A phenylalanine on one of the strands of oxidation resistance protein 1, from Otomorpha, offers its ring to several side chains of a nanobody at once. Around it lies a largely hydrophobic surface, with a few charged residues along one side.

The target sequence, which may be a single domain of the protein, is: MADHDCCTLVIIRDNHEQVFGAFCTAPLKISSLYYGTGQSFLYSFAPHLEVYKWTFTNSYFIKGSKEYLAFGGGGGHFGLWLCGDLNRGRSQKCETFNNDLLSFTEDFFIDAVEVWALV

The starting nanobody is: QVQLQESGGGLVQPGGSLTLSCAASGYTYDTVITGWFRQAPGKENEGVAAIIFGDDSTTYADSVKGRFTISRDNAKDTVYLRMNSLKPEDTAIYYCASLGFDSQGQPPTIYWGQGTQVTVSS

Co-folded model of the target and the binder:
Amino acid sequence: MADHDCCTLVIIRDNHEQVFGAFCTAPLKISSLYYGTGQSFLYSFAPHLEVYKWTFTNSYFIKGSKEYLAFGGGGGHFGLWLCGDLNRGRSQKCETFNNDLLSFTEDFFIDAVEVWALV
Amino acid sequence: QVQLQESGGGLVQPGGSLTLSCAASGYTYDTVITGWFRQAPGKENEGVAAIIFGDDSTTYADSVKGRFTISRDNAKDTVYLRMNSLKPEDTAIYYCASLGFDSQGQPPTIYWGQGTQVTVSS
Repeated sequence: MADHDCCTLVIIRDNHEQVFGAFCTAPLKISSLYYGTGQSFLYSFAPHLEVYKWTFTNSYFIKGSKEYLAFGGGGGHFGLWLCGDLNRGRSQKCETFNNDLLSFTEDFFIDAVEVWALV
Repeated sequence: QVQLQESGGGLVQPGGSLTLSCAASGYTYDTVITGWFRQAPGKENEGVAAIIFGDDSTTYADSVKGRFTISRDNAKDTVYLRMNSLKPEDTAIYYCASLGFDSQGQPPTIYWGQGTQVTVSS
């Protein structure tokens, strides 16, 4: 039985004490191609609570390698980018979700990451 | 549907204390994050504190650090905001909000409470 329908919720707390992340309609994996579906989204929770849903402008939901994990794309920007060692990340406005910066700054250090698998 | 209900608001003198509660009711819901937000007259909504259920880590707005404490009980049905050393500028409607999901396969959703008034009068 394949577990490919398992969804993932990523929660990050950064060095600015901000809380944000991504919901992914797939288990996280290494893939040179984008994966996931339009039910994926980005969010910020604290101090500002916003949900950034699919804009329908592209299908660039999730992408990753051993070097990084990214959510949302287009125009040379990732909505949320996490370094492979999970020590730091970056957030920029991307076409997929038309998101605001998820952290106070574009670049941030990660204090904690939680990954919740939904079954 | 999940419902969040705040309680514990009221009128208090400067320097006083209040504890707010956020209780969830309804069918099964797995909470991931609960936070407190406030809206003062003429101002935008701002986050006050949040707790992440996986490791119980917390965050606070600078304006409340050292005065407010967010916590939850082990039963996972109630989140608290203990507010000490209250100031007139803490006057606002306080809302709790949670990010979570149910066991029915729905995408994660944000649920808001209806708010509870806190008034700190001189």

All structures here are computed, and every effect on binding is an estimate that no experiment has checked. Numbering runs sequentially along each chain, without an antibody scheme. The phenylalanine is target F45. Each mutant is built on and compared with the running best, initially the starting nanobody.

If V32P and I52M are made, the binder is predicted to bind the target worse. In CDR1, proline keeps valine's contacts with target L9, I11 and W116. In CDR2, methionine stays on target I11 but trades V19 for R13 and E114. The contacts do not explain the decline, although proline may strain the loop.

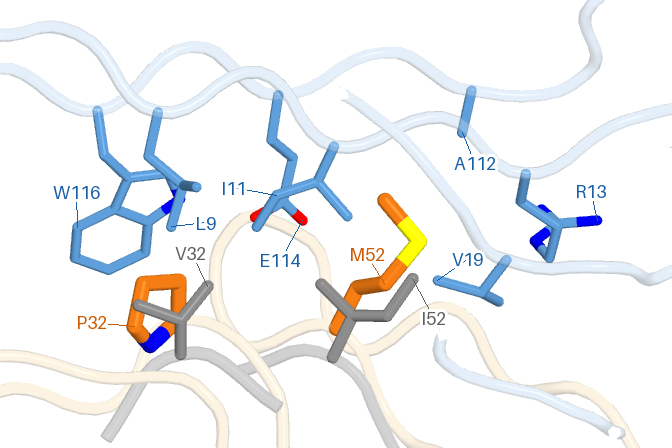
I52M and V32P near target I11, R13, E114 and W116, with old side chains in gray, new ones in orange and target residues in blue. The close-ups each come from a single predicted structure, whose polar contacts are dashed; the text follows the consensus of the predictions, so the two can differ.

Should V32A, T34I, G54Q and P108N be made, predicted recognition of the target deteriorates sharply. No reliable pose emerges, so only the old contacts can guide us. Alanine shortens the side chain that covered target L9, I11 and W116, while asparagine puts a polar group where CDR3 met target F23 and F41. Either could cost hydrophobic packing.

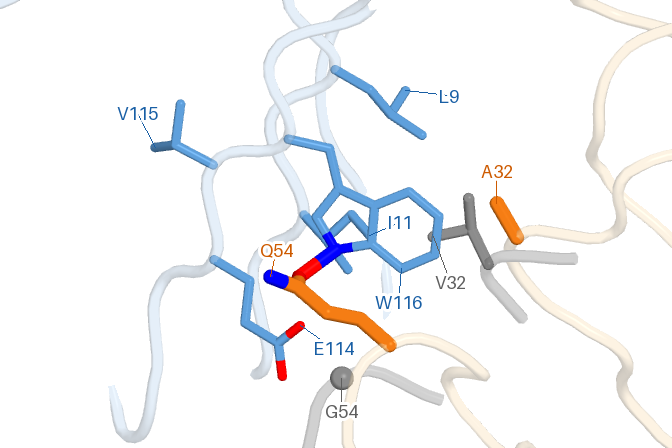
V32A and G54Q near target L9, I11, E114 and W116.

In the mutant with T31K, A97L, P108W and I110V, the modeled interaction is greatly weakened. The binder cannot be placed with confidence. Tryptophan may be too bulky for proline's spot on target F23 and F41, and valine offers target L49 less surface than isoleucine. The other two positions only grazed the target.

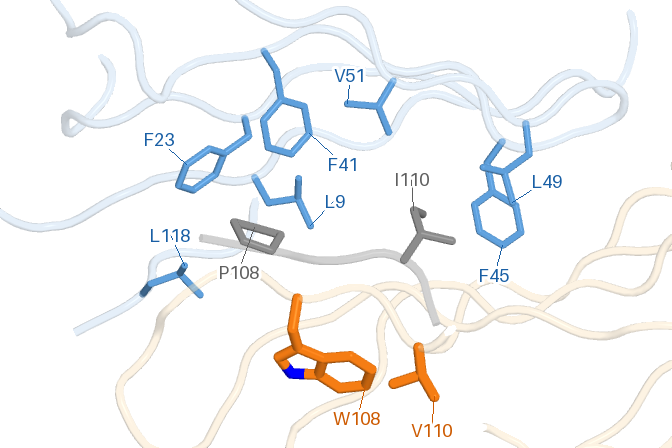
P108W and I110V, laid onto the earlier pose, near target F23, F41 and L49.

In this model, G35A, D55Y, T59R and F101V appear to leave the binder worse at binding the target. The pose itself changes. Residue 101 leaves target L9, W116 and L118 for F45, and residue 59 leaves target R13 and E17 for C7 and V119. Binder Y55 gives up target E114 and lands on Q39, F41 and K53. These contacts belong to a different arrangement, so they say little about each swap in the original one.

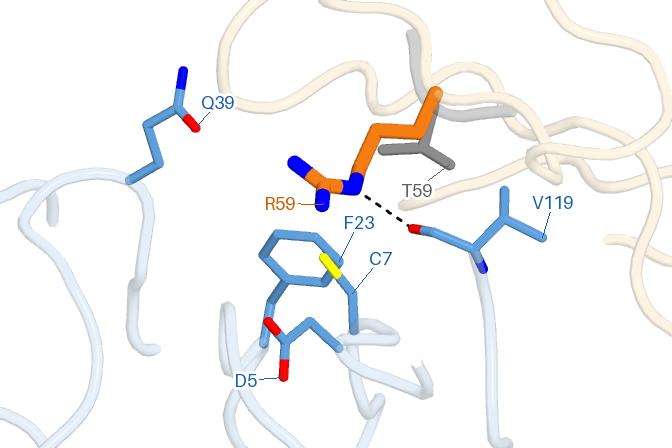
T59R, with the old binder laid onto the new pose, near target C7 and V119.

If you make V32I, G54A, L99E and I110P, predicted binding goes down steeply. The model finds no convincing pose. Binder L99 in CDR3 lay against target L9, Y43 and F45, where glutamate would have to shed water without a positive partner. That is a plausible cause, though the proline could also distort CDR3.

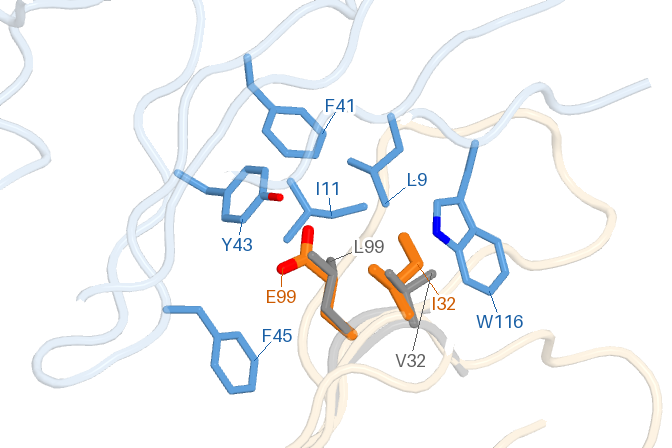
L99E and V32I, laid onto the earlier pose, near target L9, I11, Y43 and F45.

If I52M and G54R are made, the binder is expected to bind about equally well. Arginine reaches along target E114 and W116, which glycine hardly met, and hydrogen bonds to the backbone of target V115. Methionine exchanges target V19 for E114. Meanwhile, binder D55 loses its backbone hydrogen bond to target E114, and binder A50 and L99 each lose a hydrophobic contact. Gains and losses seem to cancel, and neither swap is kept.

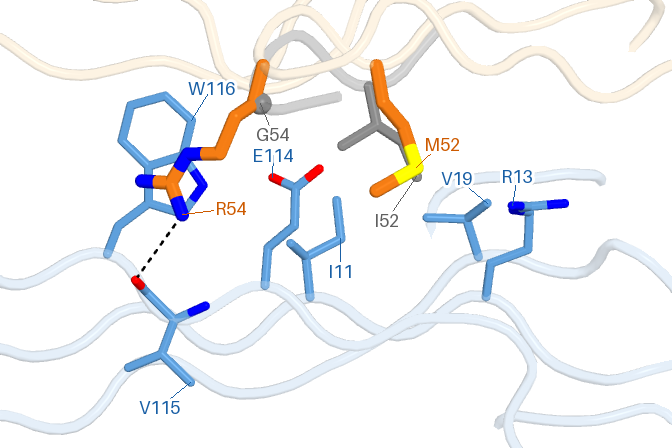
I52M and G54R near target I11, E114, V115 and W116.

Should L99I and I110D be made, modeled recognition deteriorates severely. Isoleucine at 99 still touches target Y43 and F45 but misses L9, perhaps because it branches closer to the backbone than leucine. Aspartate at 110 remains against target L49, putting a charge on a hydrophobic neighbor. A contact can persist while its chemistry becomes less suitable.

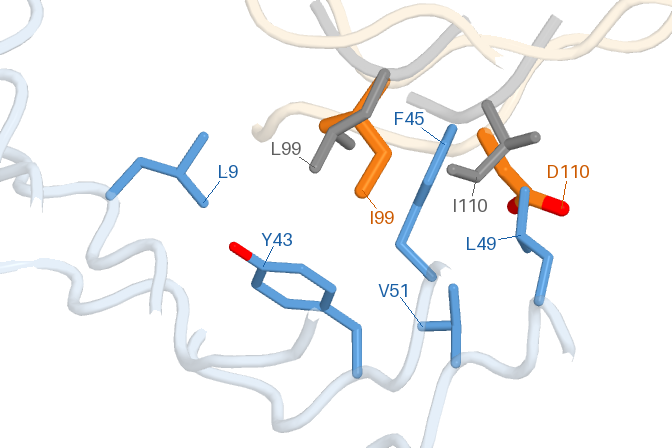
L99I and I110D near target L9, Y43, F45 and L49.

In the mutant with S98L and P108I, the predicted interaction is much weaker. Leucine at 98 only brushes target F45, as serine did. Isoleucine at 108 loses target F23 and F41 and finds no stable replacement. Since isoleucine is also hydrophobic, this suggests that proline contributes through its ring shape or its hold on the loop's backbone.

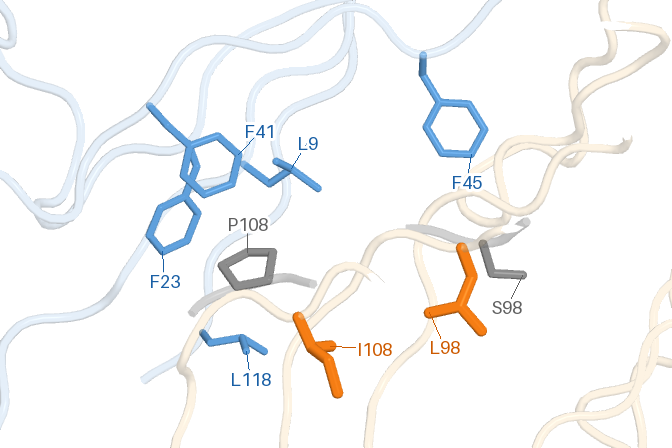
P108I and S98L near target F23, F41 and F45.

In this model, P108A and I110T appear to leave the binder far worse at binding. No dependable pose is found. Both swaps trim CDR3 side chains, one that rested on target F23 and F41 and one that rested on target L49. Threonine keeps isoleucine's branching but adds a hydroxyl, so the pair probably sacrifices too much nonpolar surface.

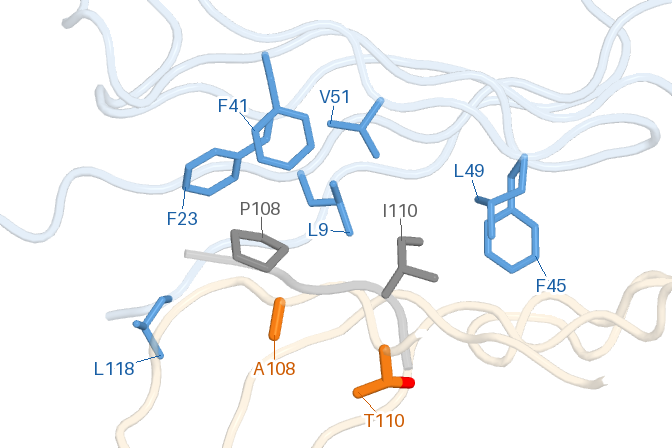
P108A and I110T near target F23, F41 and L49.

If you make T31I, S57V, F101W and S103R, predicted binding goes up. Valine at 57 packs against target R13, which serine scarcely reached; the carbon stretch of an arginine can serve as a hydrophobic partner. Nearby, binder G54 and T59 gain hydrogen bonds involving backbone atoms, with target E114 and E17 respectively.

Tryptophan at 101 keeps target L118 but loses L9 and W116. Binder I31 still only skims target W116, and binder R103 has no steady partner. A better seated CDR2 may explain the gain, but no swap is isolated. All four enter the running best.

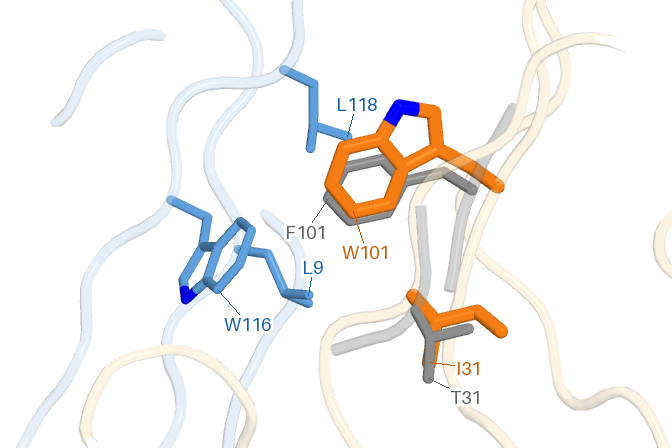
F101W and T31I near target L9, W116 and L118.

If G54L, D55R, L99I and I110Y are made, the binder is predicted to bind worse. Tyrosine at 110 adds packing on target V51 and hydrogen bonds to the backbone of target S44 and E50. Arginine at 55 removes a like charge beside target E114. Against that, residue 54 loses its backbone hydrogen bond to E114, residue 99 again loses target L9, and binder I33 slips from target I11 to V19. The attractive additions apparently fail to cover these losses.

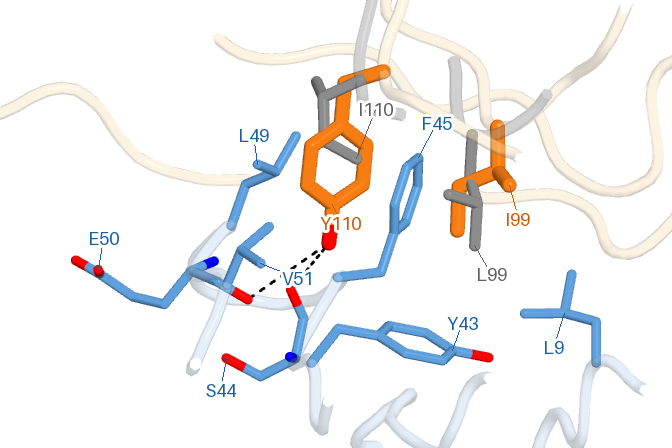
I110Y and L99I near target L9, S44, F45, E50 and V51.

Should G35N, L99I, G105P and P108D be made, computed recognition deteriorates drastically. The pose becomes uncertain. Aspartate replaces a proline that in the running best touches target F23, F41 and L118, all poor company for a charge. Replacing two glycines may also restrict the shapes the binder's backbone can take.

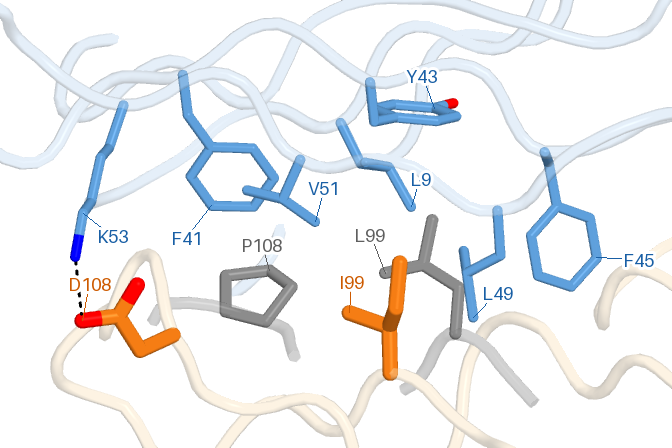
L99I and P108D near target L9, F41, Y43 and F45.

In the mutant with I33Y and S98M, the modeled interaction is severely weakened. There is no trustworthy pose to inspect. Binder I33 in CDR1 sat against target I11 and F45, and a rigid tyrosine ring with a polar tip may not fit there. Methionine also adds bulk at 98, where serine only just reached F45.

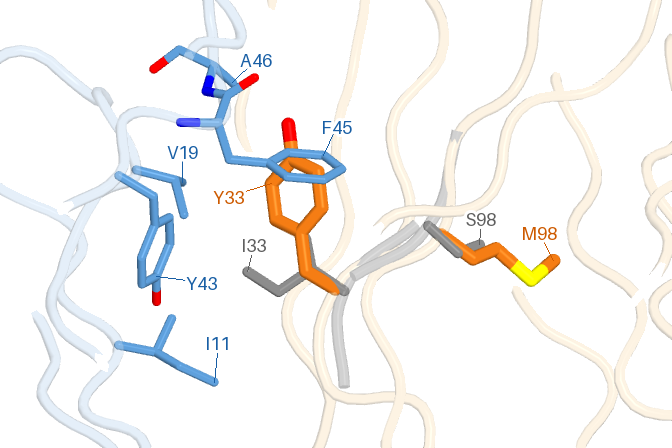
I33Y and S98M, laid onto the earlier pose, near target I11, V19 and F45.

In this model, I33L and I52M appear to leave the binder better at binding the target. Leucine at 33 retains target I11 and F45 and adds V19. Methionine at 52 releases V19 while staying on target I11 and E114. Binder V32 loses target L9 and binder L99 loses target F45, so the benefit probably lies in a better fit around I11 and V19. I52M brought no gain with its earlier partners, which hints that context matters. Both swaps join the running best.

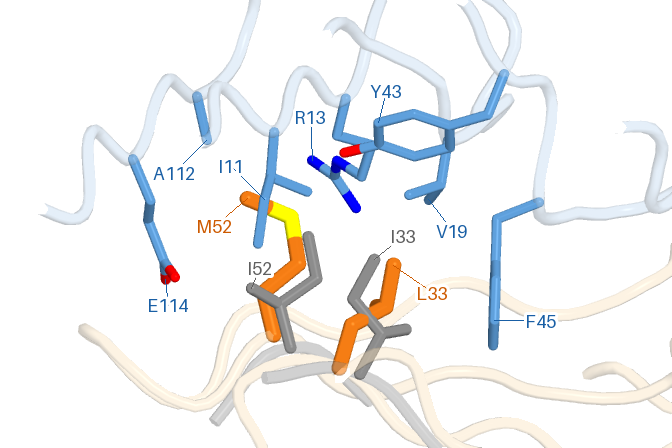
I33L and I52M near target I11, V19, F45 and E114.

If you make M52H, W101Q, G105T and P108I, predicted binding falls a long way. The model cannot settle on a pose. Histidine and glutamine bring polar groups to positions that covered target I11 and L118, and the proline on target F23 and F41 is gone again. Any of these could be responsible.

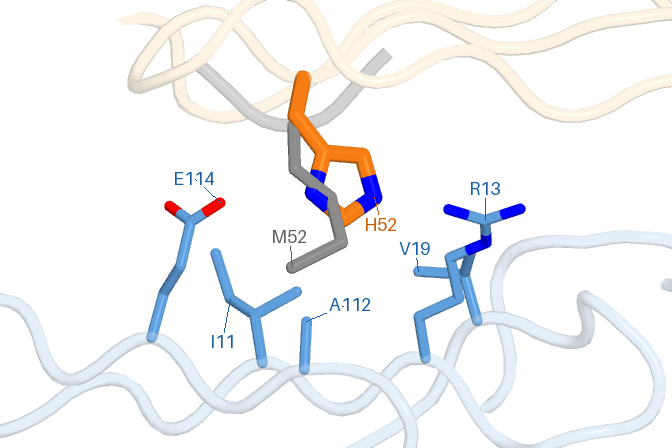
M52H near target I11, R13 and E114.

If L33V, G54K, T59R and G105I are made, the binder is expected to bind far worse. The shorter valine at 33 keeps only target F45, losing I11 and V19. Binder positions 54 and 55 both lose their backbone hydrogen bonds to target E114. Arginine at 59 retains the bond to the backbone of target E17 but loses threonine's bond to its side chain and the packing on target V19. Neither new positive charge forms a salt bridge with these glutamates.

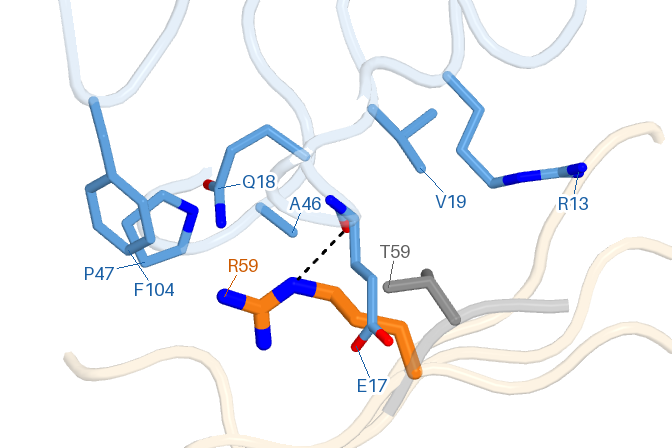
T59R near target E17, V19 and A46.

Should T34N, G35L, V57Y and T59N be made, predicted recognition deteriorates greatly. No credible pose results. Tyrosine may overfill valine's place against target R13 and A112, and asparagine may not reproduce threonine's mix of hydrogen bonding to target E17 and packing on V19. Leucine at 35 could also crowd the region beside target F45.

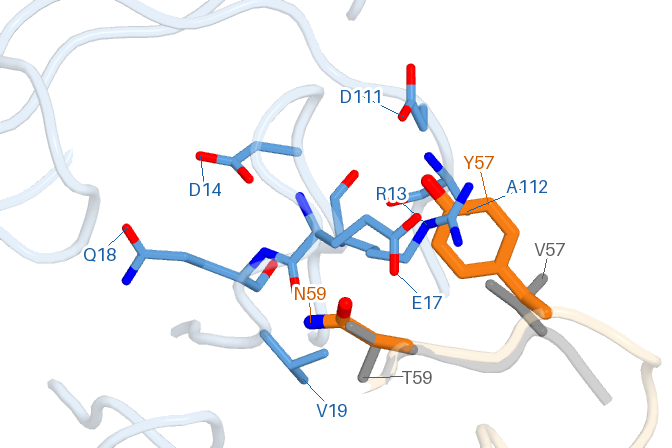
T59N and V57Y, laid onto the earlier pose, near target R13, E17, V19 and A112.

The best design overall carries T31I, I33L, I52M, S57V, F101W and S103R. It is predicted to bind far better than the starting nanobody, and its interface is modeled with confidence.

Its sequence is: QVQLQESGGGLVQPGGSLTLSCAASGYTYDIVLTGWFRQAPGKENEGVAAIMFGDDVTTYADSVKGRFTISRDNAKDTVYLRMNSLKPEDTAIYYCASLGWDRQGQPPTIYWGQGTQVTVSS

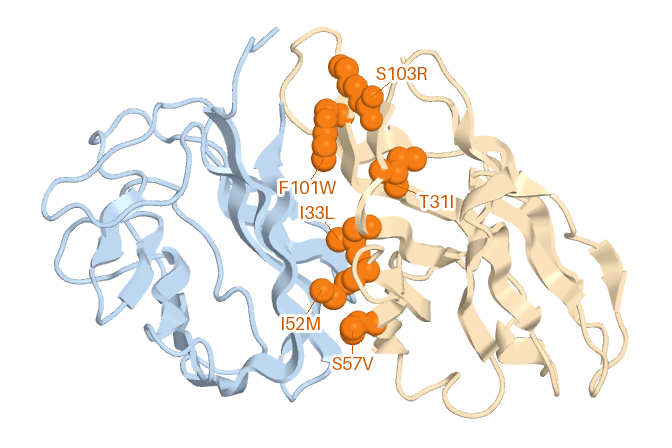
The whole final complex, with the target in pale blue, the binder in pale orange and side chains that differ from the start as orange spheres.

The predictions favor closely fitted hydrophobic side chains over the center of this site, although every swap was tested alongside others. Binder V32, L33 and M52 share target I11, with leucine at 33 also reaching V19 and F45. Binder framework residues F37 and W112 cover target L49, and binder G47 pairs its backbone with target P47.

In CDR3, they favor leucine at 99 against target L9 and Y43, an aromatic at 101 against L118, proline at 108 against F23 and F41, and isoleucine at 110 against F45 and L49. Every mutant that replaces P108 is predicted to bind far worse, and all that replace L99 or I110 also lose ground.

Along the charged side, the favored arrangement has binder V57 packing on target R13 and A112, binder T59 and K65 engaging target E17, and the backbone of binder G54 and D55 bonding to target E114. The models argue against putting charges on the hydrophobic patch, against either tyrosine or valine at 33, and against adding positive residues near the glutamates at the expense of existing hydrogen bonds.